Our target was a bacterial zinc finger CHC2-type domain-containing protein, possibly a single domain of it: MGKCFSSQELYRLRNSIPIDSLIEKKLAIPSKISEGIFRFLCPLCNEFQTAVNPKTNLGRCFLCEKNFNPIDMVMEWQGIGFVDSVKYLQTILK

Our starting binder was this nanobody: EVQLVESGGGLVQAGGSLRLSCAASGFTFSSYVNYWYRQAPGKQRVVVASINTTGSTAYSNSVKGRFTISRDNAKNTVYLQMNSLKPEDTAVYYCARRRRGAPIASAHWGQGTQVTVSS

The site centered on a target loop running from Leu41 to Phe48, together with helical Glu76, Trp77 and Gln78 and the adjoining Gly79. The nanobody's CDR1 and CDR2 met the loop, its framework lay against Trp77 to Gly79, and CDR3 spanned both patches. Numbering is sequential along each chain, and all mutations were in the binder. Every structure and binding effect I describe was computed, and none was measured.

The first mutant combined p.Ser50Pro, p.Ala58Lys and p.Tyr59Phe in CDR2, and was computed to be about neutral. Position 50 traded a hydrogen bond to target Asn46 for packing against target Leu41 and Trp77. Position 58 moved from target Leu41 to Pro30, which position 59 stopped grazing. Elsewhere, binder Val33 settled against target Cys45, and the binder's Ile51 backbone bonded to target Asn46. Gains and losses apparently balanced, and the starting design remained the parent sequence.

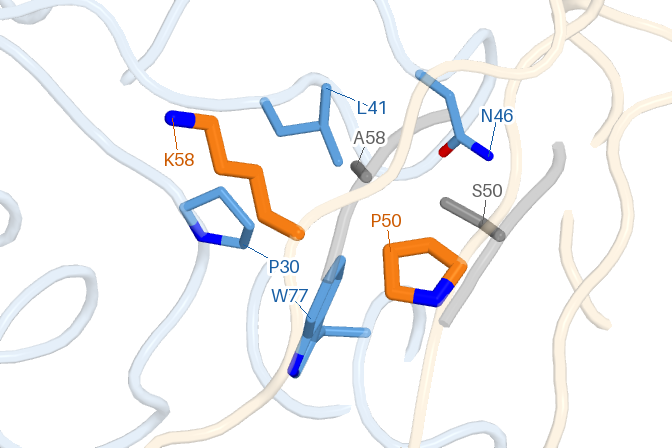
Here are p.Ser50Pro and p.Ala58Lys, old side chains gray and new ones orange, with target Pro30, Leu41, Asn46 and Trp77 in blue. These views use one predicted model apiece and draw its polar contacts as dashes; the discussion ignores those that don't recur across predictions.

In CDR3, p.Ile104Pro was computed to be unfavorable. The isoleucine had rested against target Glu76 and Gly79 while its backbone hydrogen-bonded to Glu76. Proline has no amide hydrogen and restricts the backbone, which may have disrupted that arrangement, although the mutant could not be placed reliably.

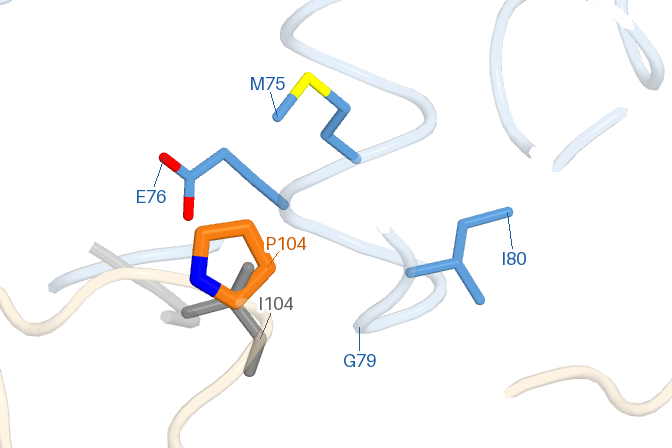
The mutation p.Ile104Pro appears beside target Met75, Glu76, Gly79 and Ile80.

Next came p.Ser50Tyr and p.Ser56Leu in CDR2 with p.Ala102Arg in CDR3, together computed to be unfavorable. Binder Ser50 had bonded to target Asn46, while positions 56 and 102 only brushed target Asn46 and Leu44, respectively. Larger side chains may have crowded the loop, but no dependable pose emerged to show it.

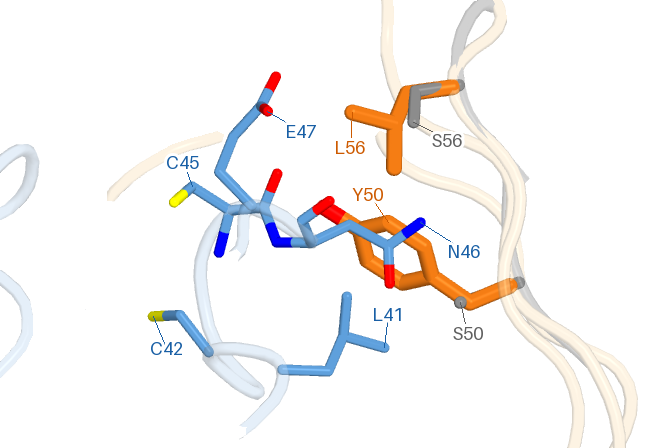
Laid onto the parent pose, p.Ser50Tyr and p.Ser56Leu appear with target Leu41, Cys45 and Asn46.

An unfavorable result was also computed for p.Asn52Thr in CDR2 with p.Arg98Val and p.Pro103Phe in CDR3. Binder Asn52 had hydrogen-bonded to target Glu47 and the backbone of Cys45 and Asn46. Binder Arg98 had bonded to the backbone of target Pro43 and Glu76 and formed a salt bridge with Glu76, which position 103 only grazed. The new pose was uncertain, but losing those polar links plausibly mattered.

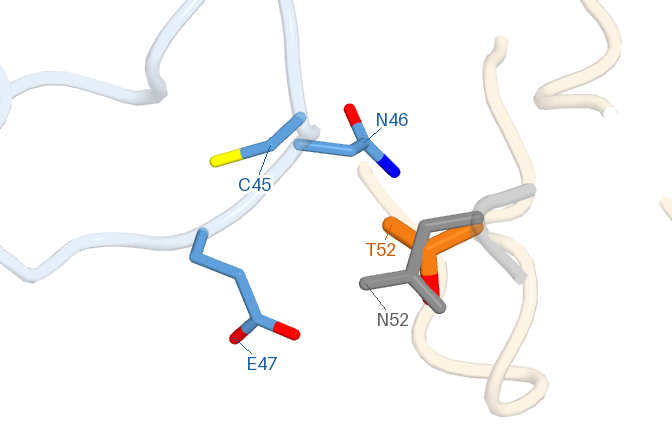
This overlay on the parent pose shows p.Asn52Thr with target Cys45, Asn46 and Glu47.

On its own, p.Asn52Asp was computed to be unfavorable and gave no trustworthy pose. Aspartate keeps asparagine's shape, but loses its side-chain hydrogen-bond donor and adds a negative charge. That probably suited neither the target's backbone carbonyls nor its acidic Glu47.

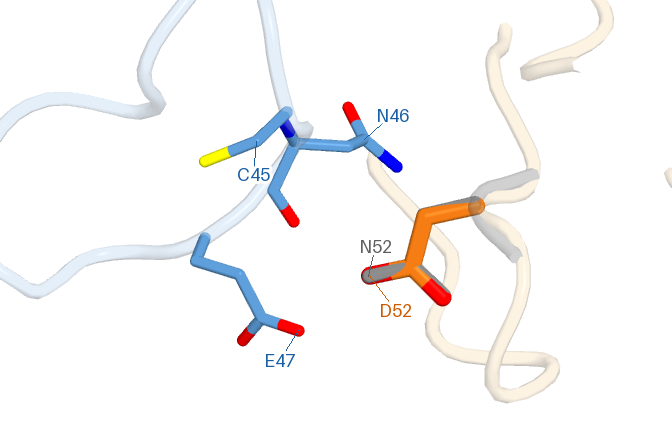
Target Cys45, Asn46 and Glu47 accompany p.Asn52Asp, laid onto the parent pose.

A mutant spanning all three CDRs, with p.Val33Phe, p.Ile51Asn and p.Arg100Tyr, was computed to be unfavorable. Binder Arg100 had leaned on target Cys45, while binder Val33 and Ile51 lightly touched the same loop. With the complex unresolved, I cannot assign the loss to any one mutation.

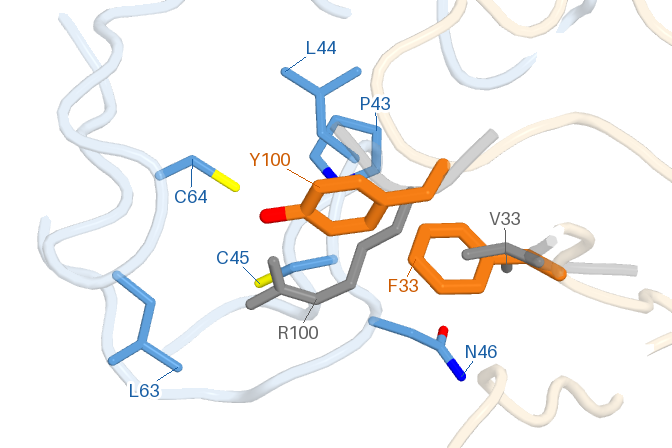
Here p.Arg100Tyr and p.Val33Phe appear with target Pro43 to Asn46, Leu63 and Cys64.

For p.Arg100His alone, the computed effect was unfavorable. No reliable pose remained, but a short, rigid ring might not reach target Cys45 as the flexible arginine had. A preference for flexibility would also fit the tyrosine mutant.

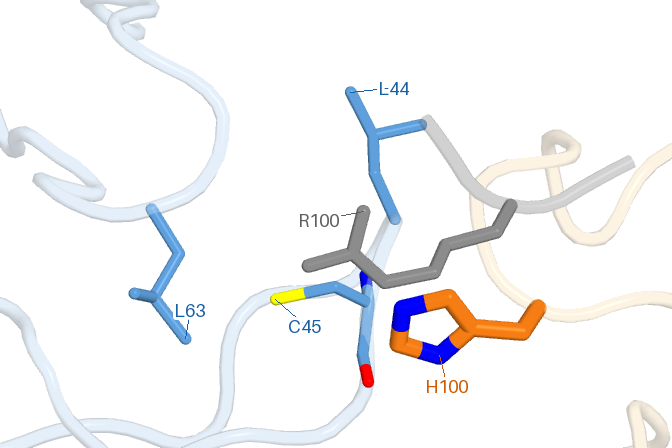
The mutation p.Arg100His is shown with target Leu44, Cys45 and Leu63.

Further along CDR3, p.Ile104Thr was computed to be unfavorable, with its placement uncertain. Unlike proline, threonine retains the backbone hydrogen, yet it is smaller and more polar than isoleucine. This suggested that nonpolar packing against target Glu76 and Gly79 mattered in itself.

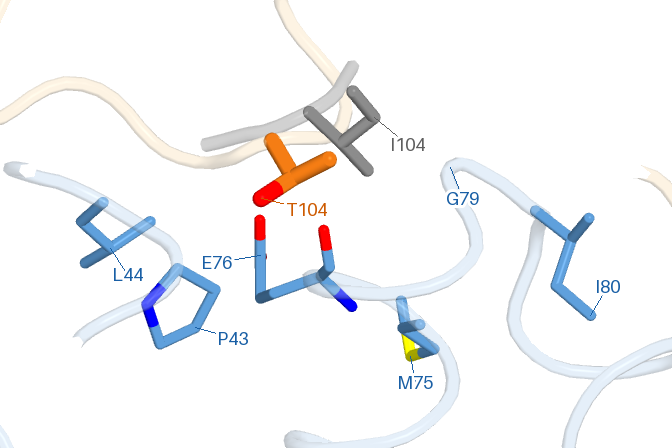
On the parent pose, p.Ile104Thr appears with target Leu44, Glu76 and Gly79.

The mutation p.Arg98Asn was computed to be unfavorable. Asparagine can hydrogen-bond, but it is short and neutral. It could not preserve the salt bridge to target Glu76 and probably could not span to target Pro43, though its contacts remained undetermined.

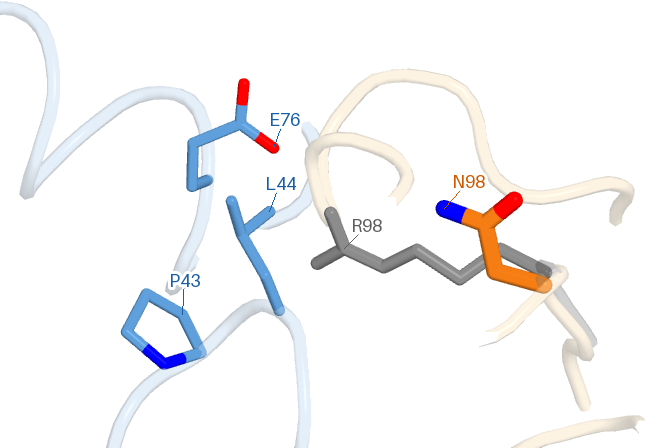
Overlaid on the parent pose, p.Arg98Asn is drawn with target Pro43, Leu44 and Glu76.

Together, p.Ser50Leu, p.Ala58Gly and p.Gly101Ala were computed to be unfavorable. The CDR2 mutations removed the hydroxyl that bonded to target Asn46 and the methyl that met target Leu41. In CDR3, the Gly101 backbone had bonded to target Lys66 and the backbone of target Leu44, a close approach that may favor glycine. Without a clear pose, any of these could have been responsible.

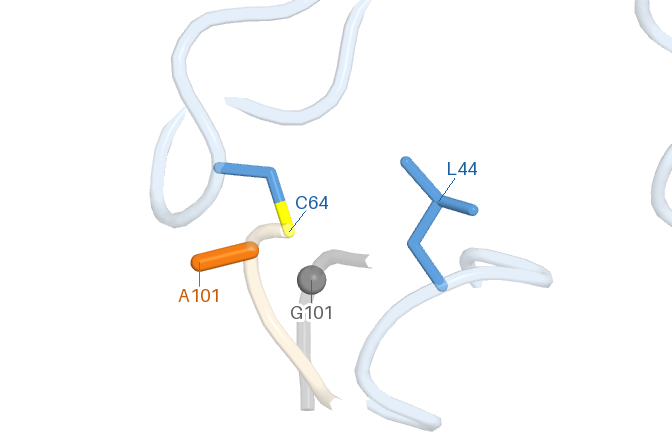
Target Leu44 and Cys64 are shown with p.Gly101Ala, laid onto the parent pose.

With p.Arg98Tyr, the computed outcome was unfavorable and the pose ambiguous. Tyrosine offers more reach than asparagine, but still no positive charge for target Glu76. Size and a hydroxyl apparently could not replace arginine's guanidinium group.

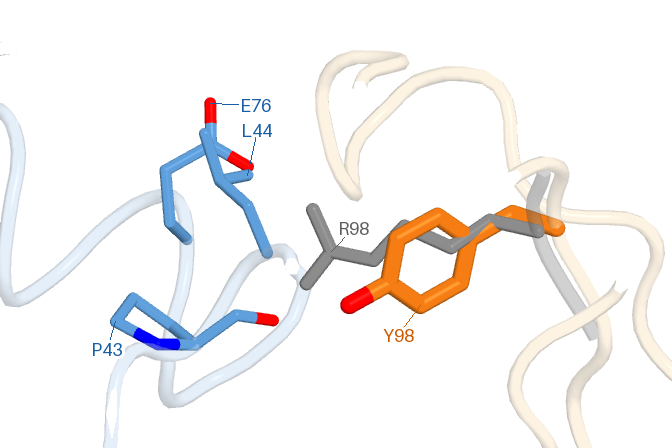
This view places p.Arg98Tyr on the parent pose with target Pro43, Leu44 and Glu76.

Combining p.Tyr59Arg, p.Arg98Glu and p.Gly101Leu was computed to be strongly unfavorable. Binder Tyr59 had only skimmed target Pro30. Likelier causes were repulsion between the new glutamate and target Glu76, and leucine's bulk in place of glycine, but neither was isolated and no convincing pose was found.

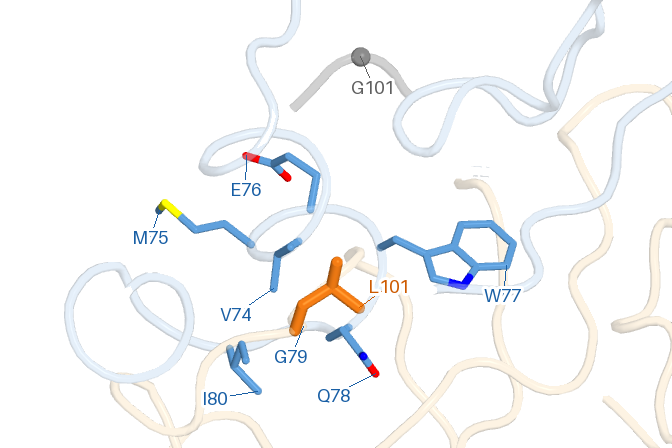
Here p.Gly101Leu appears with target residues Val74 to Ile80.

The aromatic set p.Ser50Trp, p.Ala58Phe and p.Ile104Tyr was computed to be unfavorable. The original residues had already reached target Asn46, Leu41 and the Glu76 patch, respectively, so there may have been little room for rings. Where those rings would sit remained unclear.

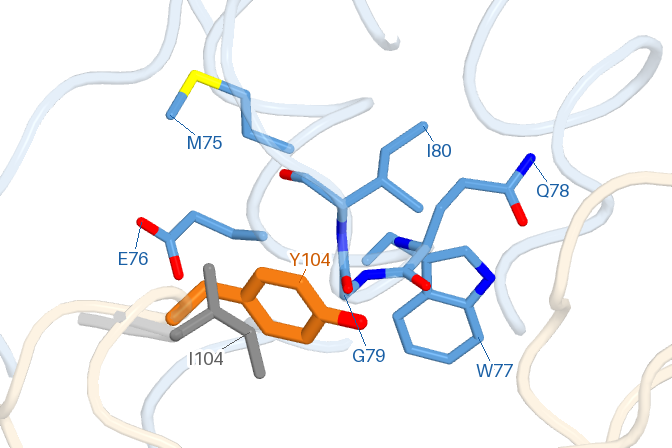
Laid onto the parent pose, p.Ile104Tyr is shown with target Met75 to Ile80.

Still on the starting design, p.Thr53Ser in CDR2 with p.Ala102Leu and p.Pro103Ser in CDR3 was computed to be strongly favorable. Binder Ser103 hydrogen-bonded to target Glu76, which proline had merely grazed. Position 53 still made no steady contact, and position 102 still only brushed target Leu44. Binder Val33 gained packing against target Cys45, while binder Asn52 lost its bond to the target's Asn46 backbone. A hydroxyl suits a carboxylate, and removing proline may have relaxed CDR3, but no mutant separated these effects. All three mutations entered the parent sequence.

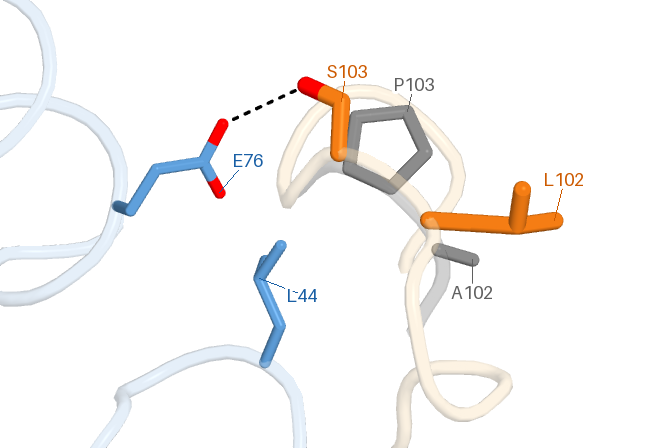
The mutations p.Pro103Ser and p.Ala102Leu appear with target Leu44 and Glu76.

Against that new parent sequence, p.Gly101Ser was computed to be unfavorable and was not kept. Serine preserved the backbone bonds to target Leu44 and Lys66 and added packing against target Cys64, so the contacts did not explain the loss. Perhaps this backbone shape came more easily to glycine, consistent with the alanine and leucine mutants.

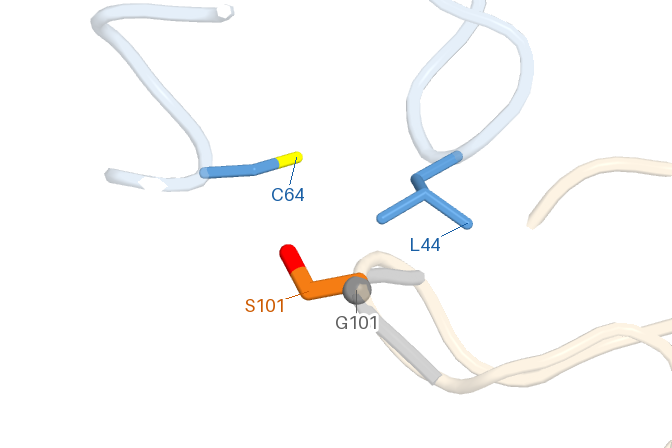
Here p.Gly101Ser is drawn beside target Leu44 and Cys64.

In CDR2, p.Thr54Asp was computed to be strongly favorable and was carried forward. Threonine had lightly touched target Glu47, whereas aspartate made no lasting contact, and the pose shifted. Binder Tyr35 gave up its bond to the target's Pro43 backbone, bonded to target Asn46, and packed against both Asn46 and Trp77. Binder Val33 and Tyr37 lost their packing on target Cys45 and Gln78, respectively. Repulsion from target Glu47 may have encouraged the shift, so the benefit appeared to be indirect.

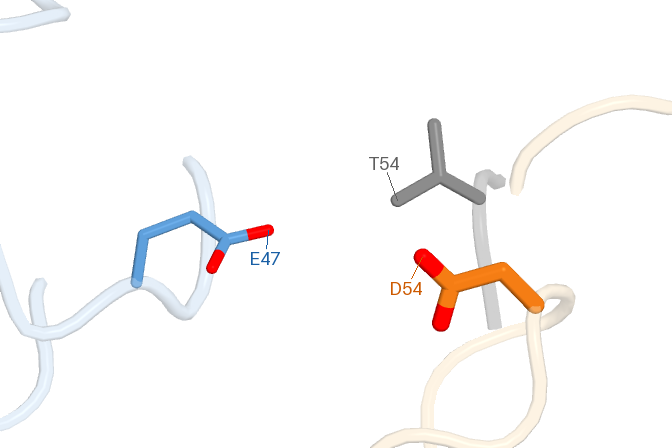
The mutation p.Thr54Asp is shown with target Glu47.

The best design thus carried p.Thr53Ser, p.Thr54Asp, p.Ala102Leu and p.Pro103Ser. It was computed to be far more favorable than the start, with a confidently predicted interface: EVQLVESGGGLVQAGGSLRLSCAASGFTFSSYVNYWYRQAPGKQRVVVASINSDGSTAYSNSVKGRFTISRDNAKNTVYLQMNSLKPEDTAVYYCARRRRGLSIASAHWGQGTQVTVSS

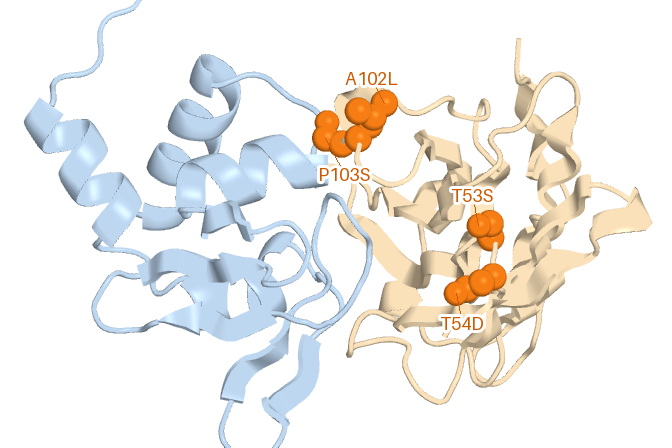
The whole complex shows the target in pale blue, the binder in pale orange and the mutated side chains as orange spheres.

So what did this target want? Along its loop, the predictions favored hydrogen-bonding side chains. In the final model, binder Tyr35, Ser50 and Asn52 converged on target Asn46. Binder Arg98 and Arg100 reached the loop's backbone, Arg100 also paired with target Glu47, and binder Gly101 lay backbone to backbone with target Leu44. Nonpolar residues of modest size supplied packing, with binder Ala58 against target Pro30, Leu41 and Phe48, and binder Val47 and Ile104 against target Trp77.

The predictions disfavored replacing either arginine, putting an acid at binder position 52, adding a side chain at 101, or exchanging Ile104 for proline or threonine. Bulky residues at 50 looked unpromising too, though they were tried only in combinations. What the predictions favored was keeping the central residues and changing their neighbors, with aspartate at 54 and serine at 103 in the company of Ser53 and Leu102.